# Editing a minibinder against a Corynebacterium AraC-type protein

The target was an AraC-type arabinose-binding/dimerisation domain-containing protein from Corynebacterium, possibly a single domain of it.

Target sequence: MTQELPIHDTSTFPARPNLESGETMHTYNLVDLAPAPSDAARPAVQRLGAHSGATIIAMTFTPGQVLADHKAAHPILVQAVAGELQFSCGDETVTLTPGMVLHLDPMVVHRVSVAADAKENGVLFLTMLTPRRD

Starting 68-residue binder: SLLDFLQELLKTNPKLAVQNFDEFLELLNEVERENKEKGDKETKKEVDKLFIKFLQVQSEIAAEEEEQ

Structure prediction before any mutation:
């Protein structure tokens, strides 16, 4: 054997509390909470919260990063917090900038990117709309 | 391997993987960082595939997390 590598099993994940019940108002400063950029070909992704009716995700794209074709089981709202994001669905591409909101039906294949020649990172805010629980 | 662990975890215990969303992704990023030094194309392909699958699995079970 070459080196001492840690053994990975389910104990690798520390126990984590579920989202706190009983809270009715949740605030997120997206400028402060945008995940640090990844050096991979794909964006950094962080789930900020999972609430009744909504799952909140933020992503940071450096120029040239791509979130490859995928789909979600629920409808989503997508917004740019910073920079310019290219949102593609089929043959159409929309440039998302702060102030715009894009809605997408569930199960529609889409892709997101920031141009390789962009002058700043793109920060994406995604809200996945889930059924309410009573 | 770390990649084998993440693949098996998502297959056999997707709720645990999704409960640890950010950690799962950070470990996947670590696999890719280690692979950049090796340059193994098969590992790169599996990392990209697992990333997309994980996001799709998260979307499929998001409502179940709200029930807890």
């Amino acid at each position: 054997m070459t080196q001492e590598l840690p053994i990975h099993d389910t104990s690798t994940f520390p126990a984590r509390p579920n989202l706190e019940s009983g809270e009715t108002m949740h605030t997120y400063n997206l400028v402060d909470l945008a995940p640090a950029p990844s050096d991979a070909a794909r964006p950094a992704v962080q789930r900020l919260g999972a609430h009744s009716g909504a799952t909140i995700i933020a992503m940071t794209f450096t120029p040239g990063q791509v979130l490859a074709d995928h789909k979600a089981a629920h409808p989503i709202l997508v917004q740019a917090v910073a920079g310019e994001l290219q949102f593609s669905c089929g043959d159409e591409t929309v440039t998302l900038t702060p102030g715009m909101v894009l809605h997408l039906d569930p199960m529609v294949v889409h892709r997101v990117s920031v141009a390789a020649d962009a002058k700043e990172n793109g920060v994406l805010f995604l809200t996945m709309l889930t059924p309410r629980r009573d | 391997s770390l990649l084998d662990f993440l693949q098996e975890l998502l297959k056999t215990n997707p709720k645990l993987a999704v409960q640890n969303f950010d950690e799962f992704l950070e470990l996947l990023n670590e696999v890719e960082r280690e692979n950049k030094e090796k340059g193994d194309k098969e590992t790169k392909k599996e990392v990209d595939k697992l990333f997309i699958k994980f996001l799709q699995v998260q979307s499929e079970i998001a409502a179940e997390e709200e029930e807890q």

The target's site included an N-terminal stretch around Phe13, Arg42 in a loop, the strand residues Val45 to His51, the loop from Leu67 to His74, and C-terminal residues through Arg133. All structures and binding outcomes here came from computed predictions, not from measurements.

Each mutant was compared with the parent sequence, meaning the best design up to that point.

## E32D and E67D

Binder Glu32, in helix 3, lay against target Ala40 and formed a salt bridge with Arg42. Binder Glu67, in the tail, grazed target Arg133. The predicted verdict on the pair was a gain, and both edits were carried forward.

Asp32 kept the salt bridge without the Ala40 contact, Asp67 had no lasting partner, and binder Asp22 eased away from target Gln46. These changes did not explain the gain, and neither edit could be credited alone.

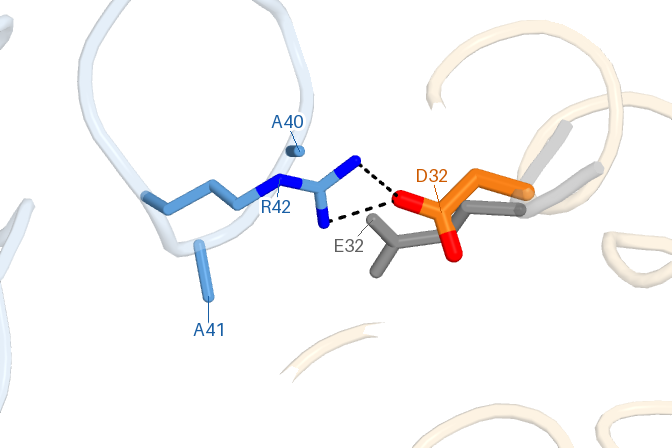
E32D beside target Ala40, Ala41 and Arg42, with the old side chain gray, the new one orange and the target blue. In every panel, a dashed line is a polar contact in that particular model; some don't hold up in repeat predictions, and the text doesn't count them.

## D22N and L55Y

Binder Asp22, in helix 3, brushed target Gln46 and Arg47, while Leu55, in helix 4, brushed target Val45 and Leu67. In this mutant, predicted target binding was greatly diminished.

No reliable complex emerged. A large, polar tyrosine may have fitted poorly beside two aliphatic side chains, but this mutant alone could not separate the edits.

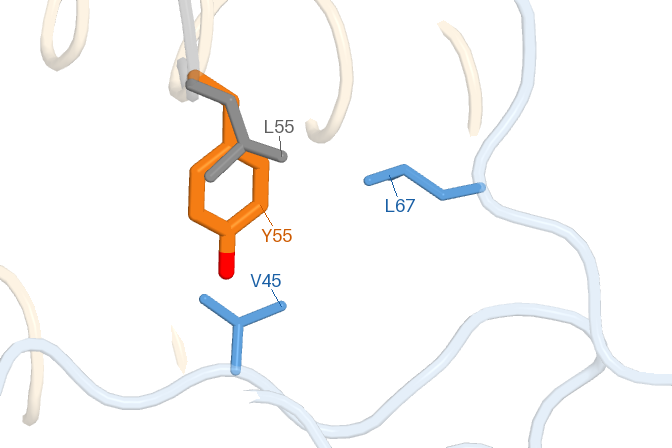
L55Y overlaid on the parent's pose, near target Val45 and Leu67.

## I52Q

Binder Ile52, in helix 4, rested on target Ala68 and His70. Following I52Q, the target was predicted to be bound far worse than by the parent sequence.

The binder had no dependable placement. Glutamine probably put a polar amide where the target loop favored a hydrophobic surface.

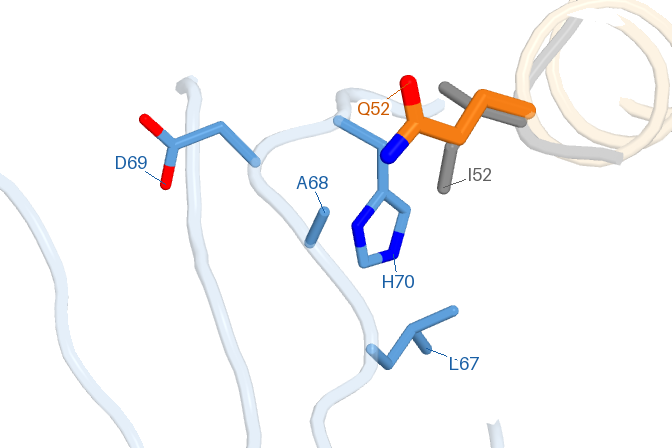
I52Q overlaid on the parent's pose, near target Leu67 to His70.

## F21L and E23N

In binder helix 3, Phe21 covered target Val45, Gln46 and Arg47, and Glu23 lay against target Phe13. The predicted verdict was a large loss.

The docking became uncertain. Losing a broad aromatic face against the strand was a plausible cause, though the accompanying loss of charge could also have mattered.

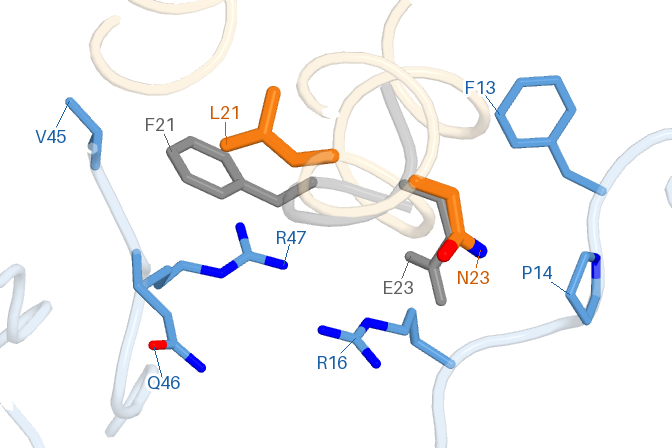
F21L and E23N overlaid on the parent's pose, with target Phe13, Pro14, Arg16 and Val45 to Arg47.

## D22N

Binder Asp22 made only glancing contact with target Gln46 and Arg47. With D22N alone, predicted target binding was enhanced, and the mutant became the parent sequence.

Asn22 settled against target Gln46 and hydrogen-bonded to the Arg47 backbone, while binder Phe21 lost its Gln46 contact. An amide can both donate and accept hydrogen bonds, which may suit a strand edge. The result also implicated L55Y in the earlier paired loss.

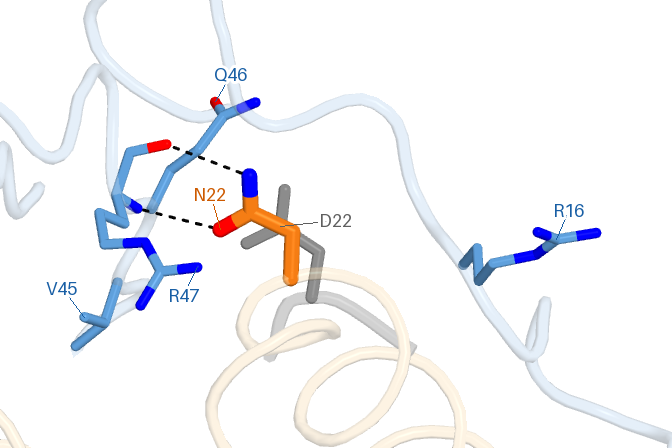
D22N beside target Arg16, Val45, Gln46 and Arg47.

## E23D

Binder Glu23 leaned on target Phe13. Following E23D, the target was expected to be bound about as well as by the parent sequence, which was retained.

Asp23 still reached Phe13, so the longer side chain appeared unnecessary.

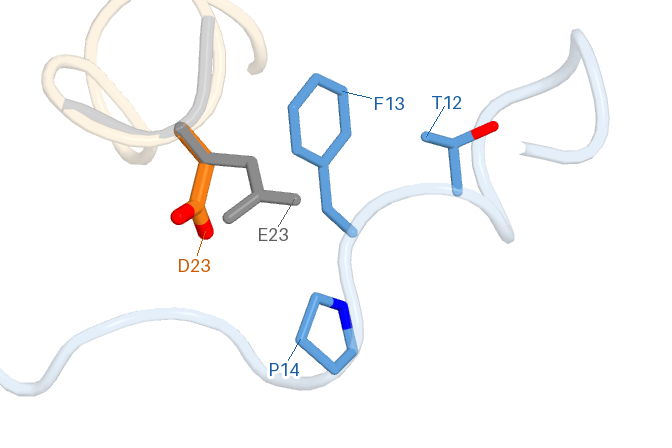
E23D beside target Thr12, Phe13 and Pro14.

## L28F and D32N

In binder helix 3, Leu28 grazed target Arg42 and Asp32 formed a salt bridge with it. The predicted verdict was a large loss.

No convincing binding mode remained. Asparagine removed the charge facing Arg42 and phenylalanine added bulk nearby, so either could have been responsible.

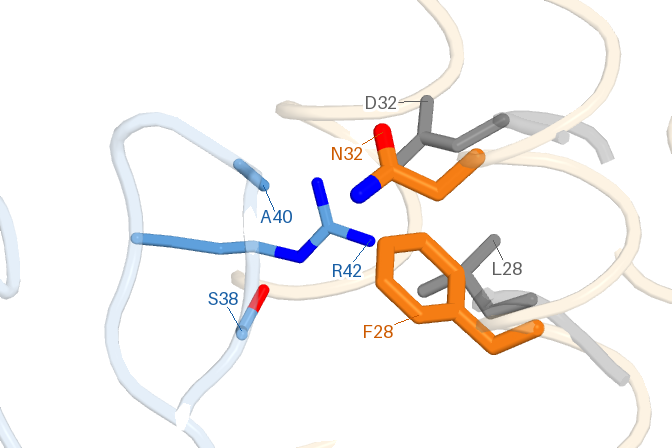
D32N and L28F overlaid on the parent's pose, near target Ser38, Ala40 and Arg42.

## D32Q

This edit replaced binder Asp32, the salt-bridge partner of target Arg42, on its own. Predicted target binding was sharply diminished.

The complex could not be modelled with confidence. Glutamate and aspartate had both supported docking, whereas both mutants with a neutral amide had not, suggesting that negative charge mattered here.

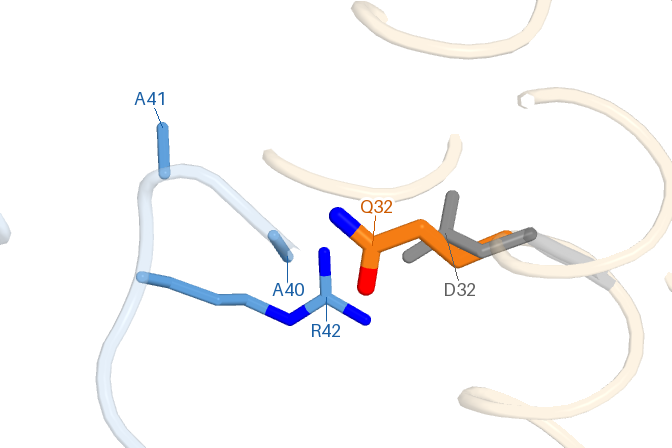
D32Q overlaid on the parent's pose, near target Ala40, Ala41 and Arg42.

## S59T

Binder Ser59, in helix 4, touched target Ala72 and Met128 and hydrogen-bonded to the Ala73 backbone. Following S59T, predicted binding roughly matched that of the parent sequence, and the edit was dropped.

Thr59 kept these contacts and also nestled against Ala73. The shared hydroxyl probably made the two residues interchangeable.

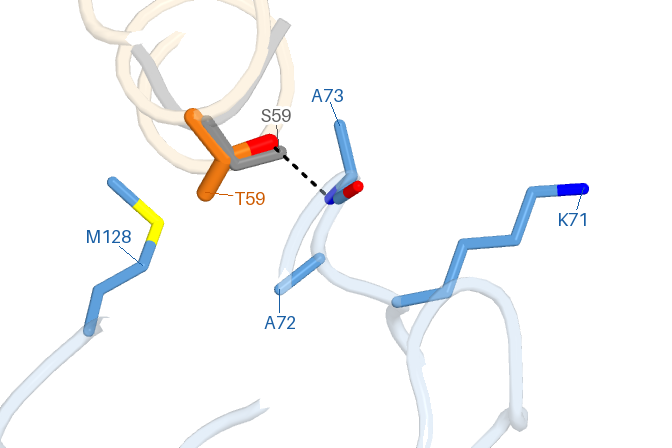
S59T beside target Lys71, Ala72, Ala73 and Met128.

## L9T

Binder Leu9, in helix 1, sat against target Phe13. The predicted verdict was neutral, leaving the parent sequence unchanged.

Thr9 still met Phe13, while binder Phe5 gained contact with target Thr12 and binder Phe24 with target Phe13. These aromatic residues may have compensated for the smaller side chain.

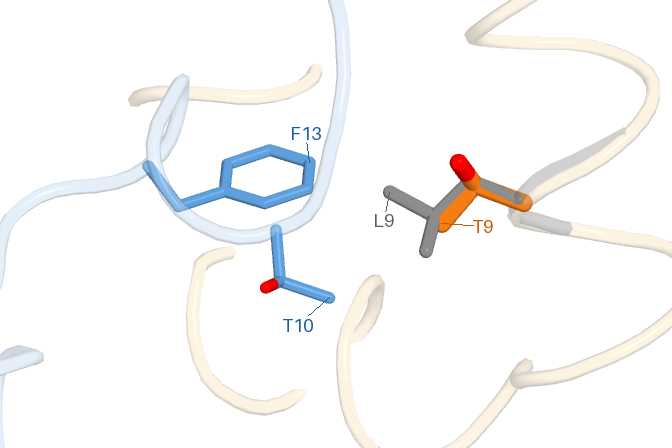
L9T beside target Thr10 and Phe13.

## Q19S

Binder Gln19, in helix 2, hydrogen-bonded through its backbone to target Arg47. Predicted target binding was preserved in the mutant, which was not adopted.

Ser19 lay against target Arg16 instead, and binder Asn20 gained hydrogen bonds to target Arg16 and the Pro14 backbone. One polar arrangement seemed to substitute for another.

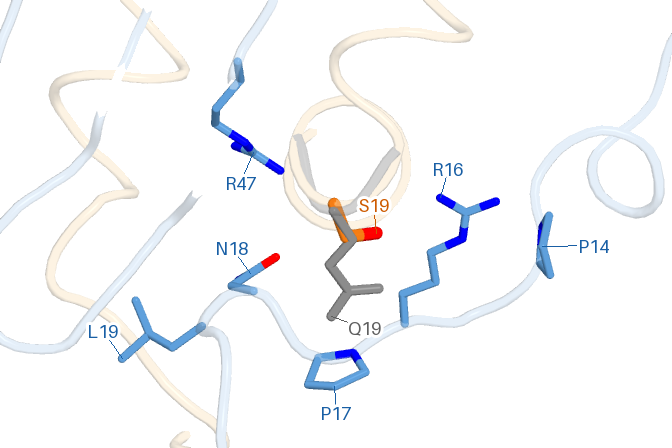
Q19S among target Pro14, Arg16 to Leu19, and Arg47.

## N29V and A63L

Binder Asn29, in helix 3, hydrogen-bonded to target Arg42. Binder Ala63, in helix 4, touched target His74 and bonded to it through the backbone. Following these edits, the target was predicted to be bound far worse than by the parent sequence.

No trustworthy pose was found. Valine could not supply the side-chain hydrogen bond and leucine may have crowded His74, but neither was tested alone.

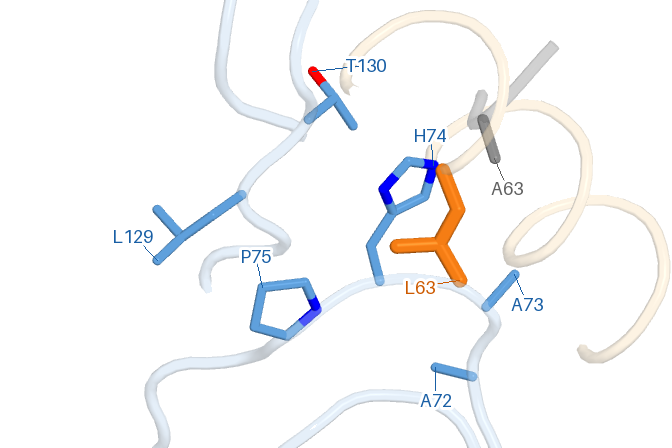
A63L overlaid on the parent's pose, near target Ala72 to Pro75, Leu129 and Thr130.

## E65I

Binder Glu65, in the tail, had no persistent target contact. The predicted verdict was a gain, and E65I entered the parent sequence.

The Ile65 backbone hydrogen-bonded to target Arg133. Binder Asp67 now lay on target Gly49 and hydrogen-bonded to the Ala50 backbone, while binder Leu16 left target Phe13. Isoleucine's own side chain gained no evident partner, so it may have acted by favoring an extended tail.

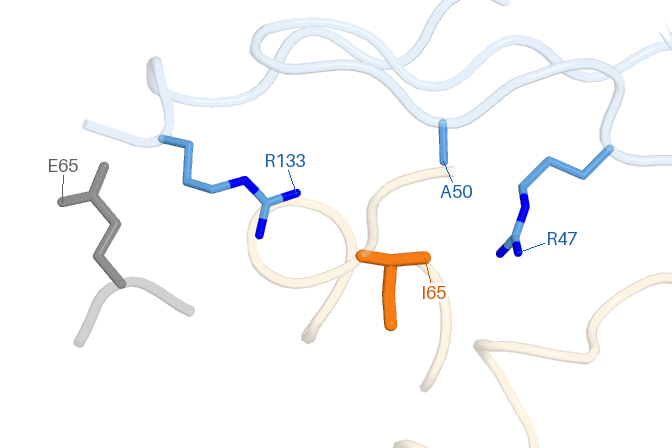
E65I, with the old binder overlaid on the new pose, near target Arg47, Ala50 and Arg133.

## L16V

Binder Leu16, in helix 2, rested on target Thr10. Predicted target binding was essentially preserved, and the parent sequence stayed.

Val16 kept the contact, suggesting that a smaller hydrophobic side chain sufficed.

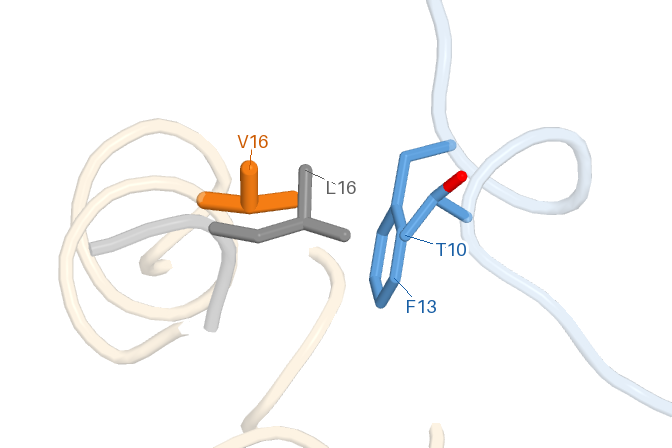
L16V beside target Thr10 and Phe13.

## E26V

Binder Glu26, in helix 3, had no regular target partner. Following E26V, the target was expected to be bound about as well as by the parent sequence, so the edit was set aside.

Val26 found no partner either, consistent with a position outside the interface.

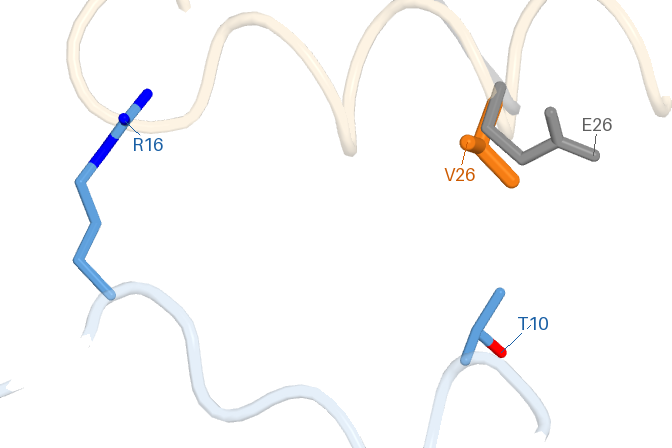
E26V with target Thr10 and Arg16.

## L27M and A62L

Binder Leu27, in helix 3, skimmed target Phe13. Binder Ala62, in helix 4, lightly touched target Thr55, His74, Met128 and Thr130. The predicted verdict was a loss, and neither edit was kept.

Binder Met27 and Leu16 engaged target Phe13, and Leu62 met target Thr55. However, binder Gln19 and Ile65 lost their backbone hydrogen bonds to target Arg47 and Arg133, respectively. The altered packing may have shifted the binder, though which edit did so was unclear.

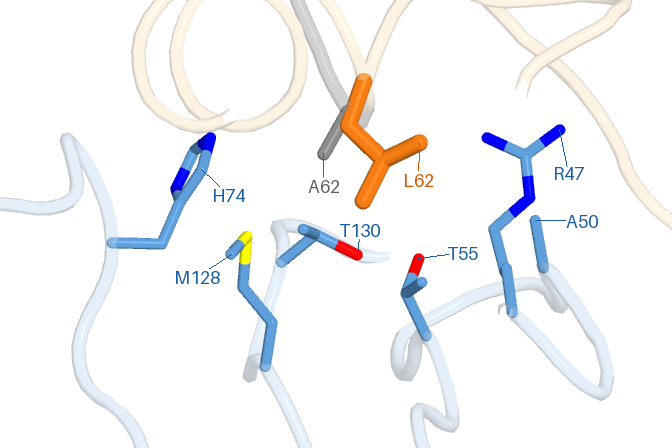
A62L among target Arg47, Ala50, Thr55, His74, Met128 and Thr130.

## L25I and L55F

Binder Leu25, in helix 3, pressed on target Val45, and Leu55 grazed target Val45 and Leu67. In this mutant, predicted target binding was greatly diminished.

The binder's position was left unresolved. Both mutants with an aromatic ring at position 55 had fared badly, hinting at limited room, although the branching of Ile25 could also have contributed.

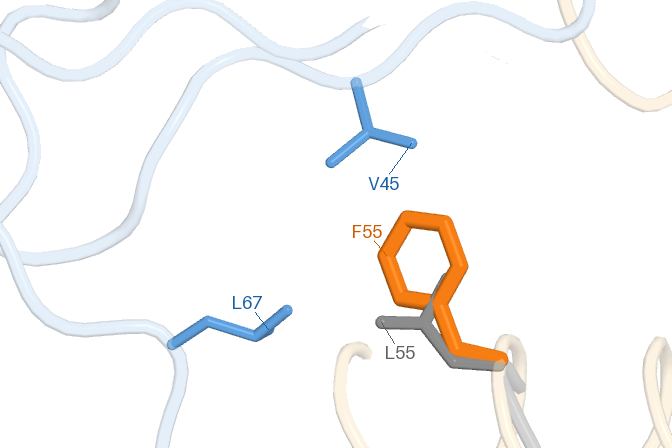
L55F overlaid on the parent's pose, near target Val45 and Leu67.

## The resulting design

The best design carried D22N, E32D, E65I and E67D. It had a confidently modelled interface and was predicted to bind far better than the starting binder.

Final sequence: SLLDFLQELLKTNPKLAVQNFNEFLELLNEVDRENKEKGDKETKKEVDKLFIKFLQVQSEIAAEIEDQ

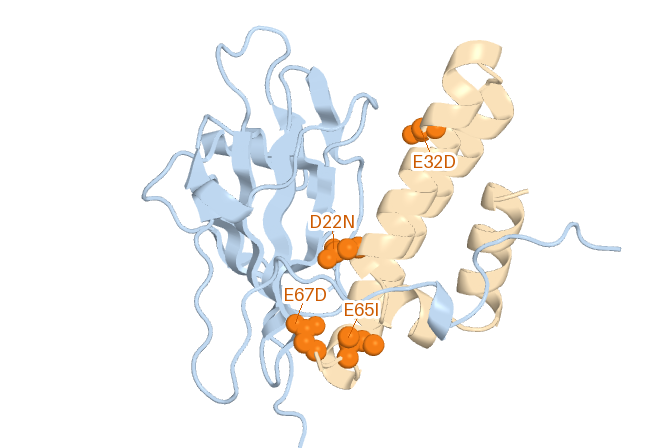
The whole final complex, with the target pale blue, the binder pale orange and side chains that differ from the start as orange spheres.

## What the predictions favored

Target Arg42 favored an acidic residue at binder position 32, with Asp48 and Asn29 as further partners. The target surface spanning Val45, Leu67, Ala68 and His70 was covered by hydrophobic binder residues: Phe21, Leu25, Phe51 and Ile52. Of these, only Ile52 was probed alone.

The predictions also favored hydrogen bonds to the target backbone, from binder Asn22 to Arg47 and from a small hydroxyl residue at position 59 to Ala73. With Ile65, the binder's tail engaged target Ala50 and Arg133. Binder positions 9, 16, 19, 23 and 26 tolerated the substitutions tried.

The clearest things to avoid were a neutral amide at binder position 32 and glutamine at 52. Aromatic rings at 55 and added bulk at 28, 62 or 63 also looked unfavorable, though that evidence came from paired edits.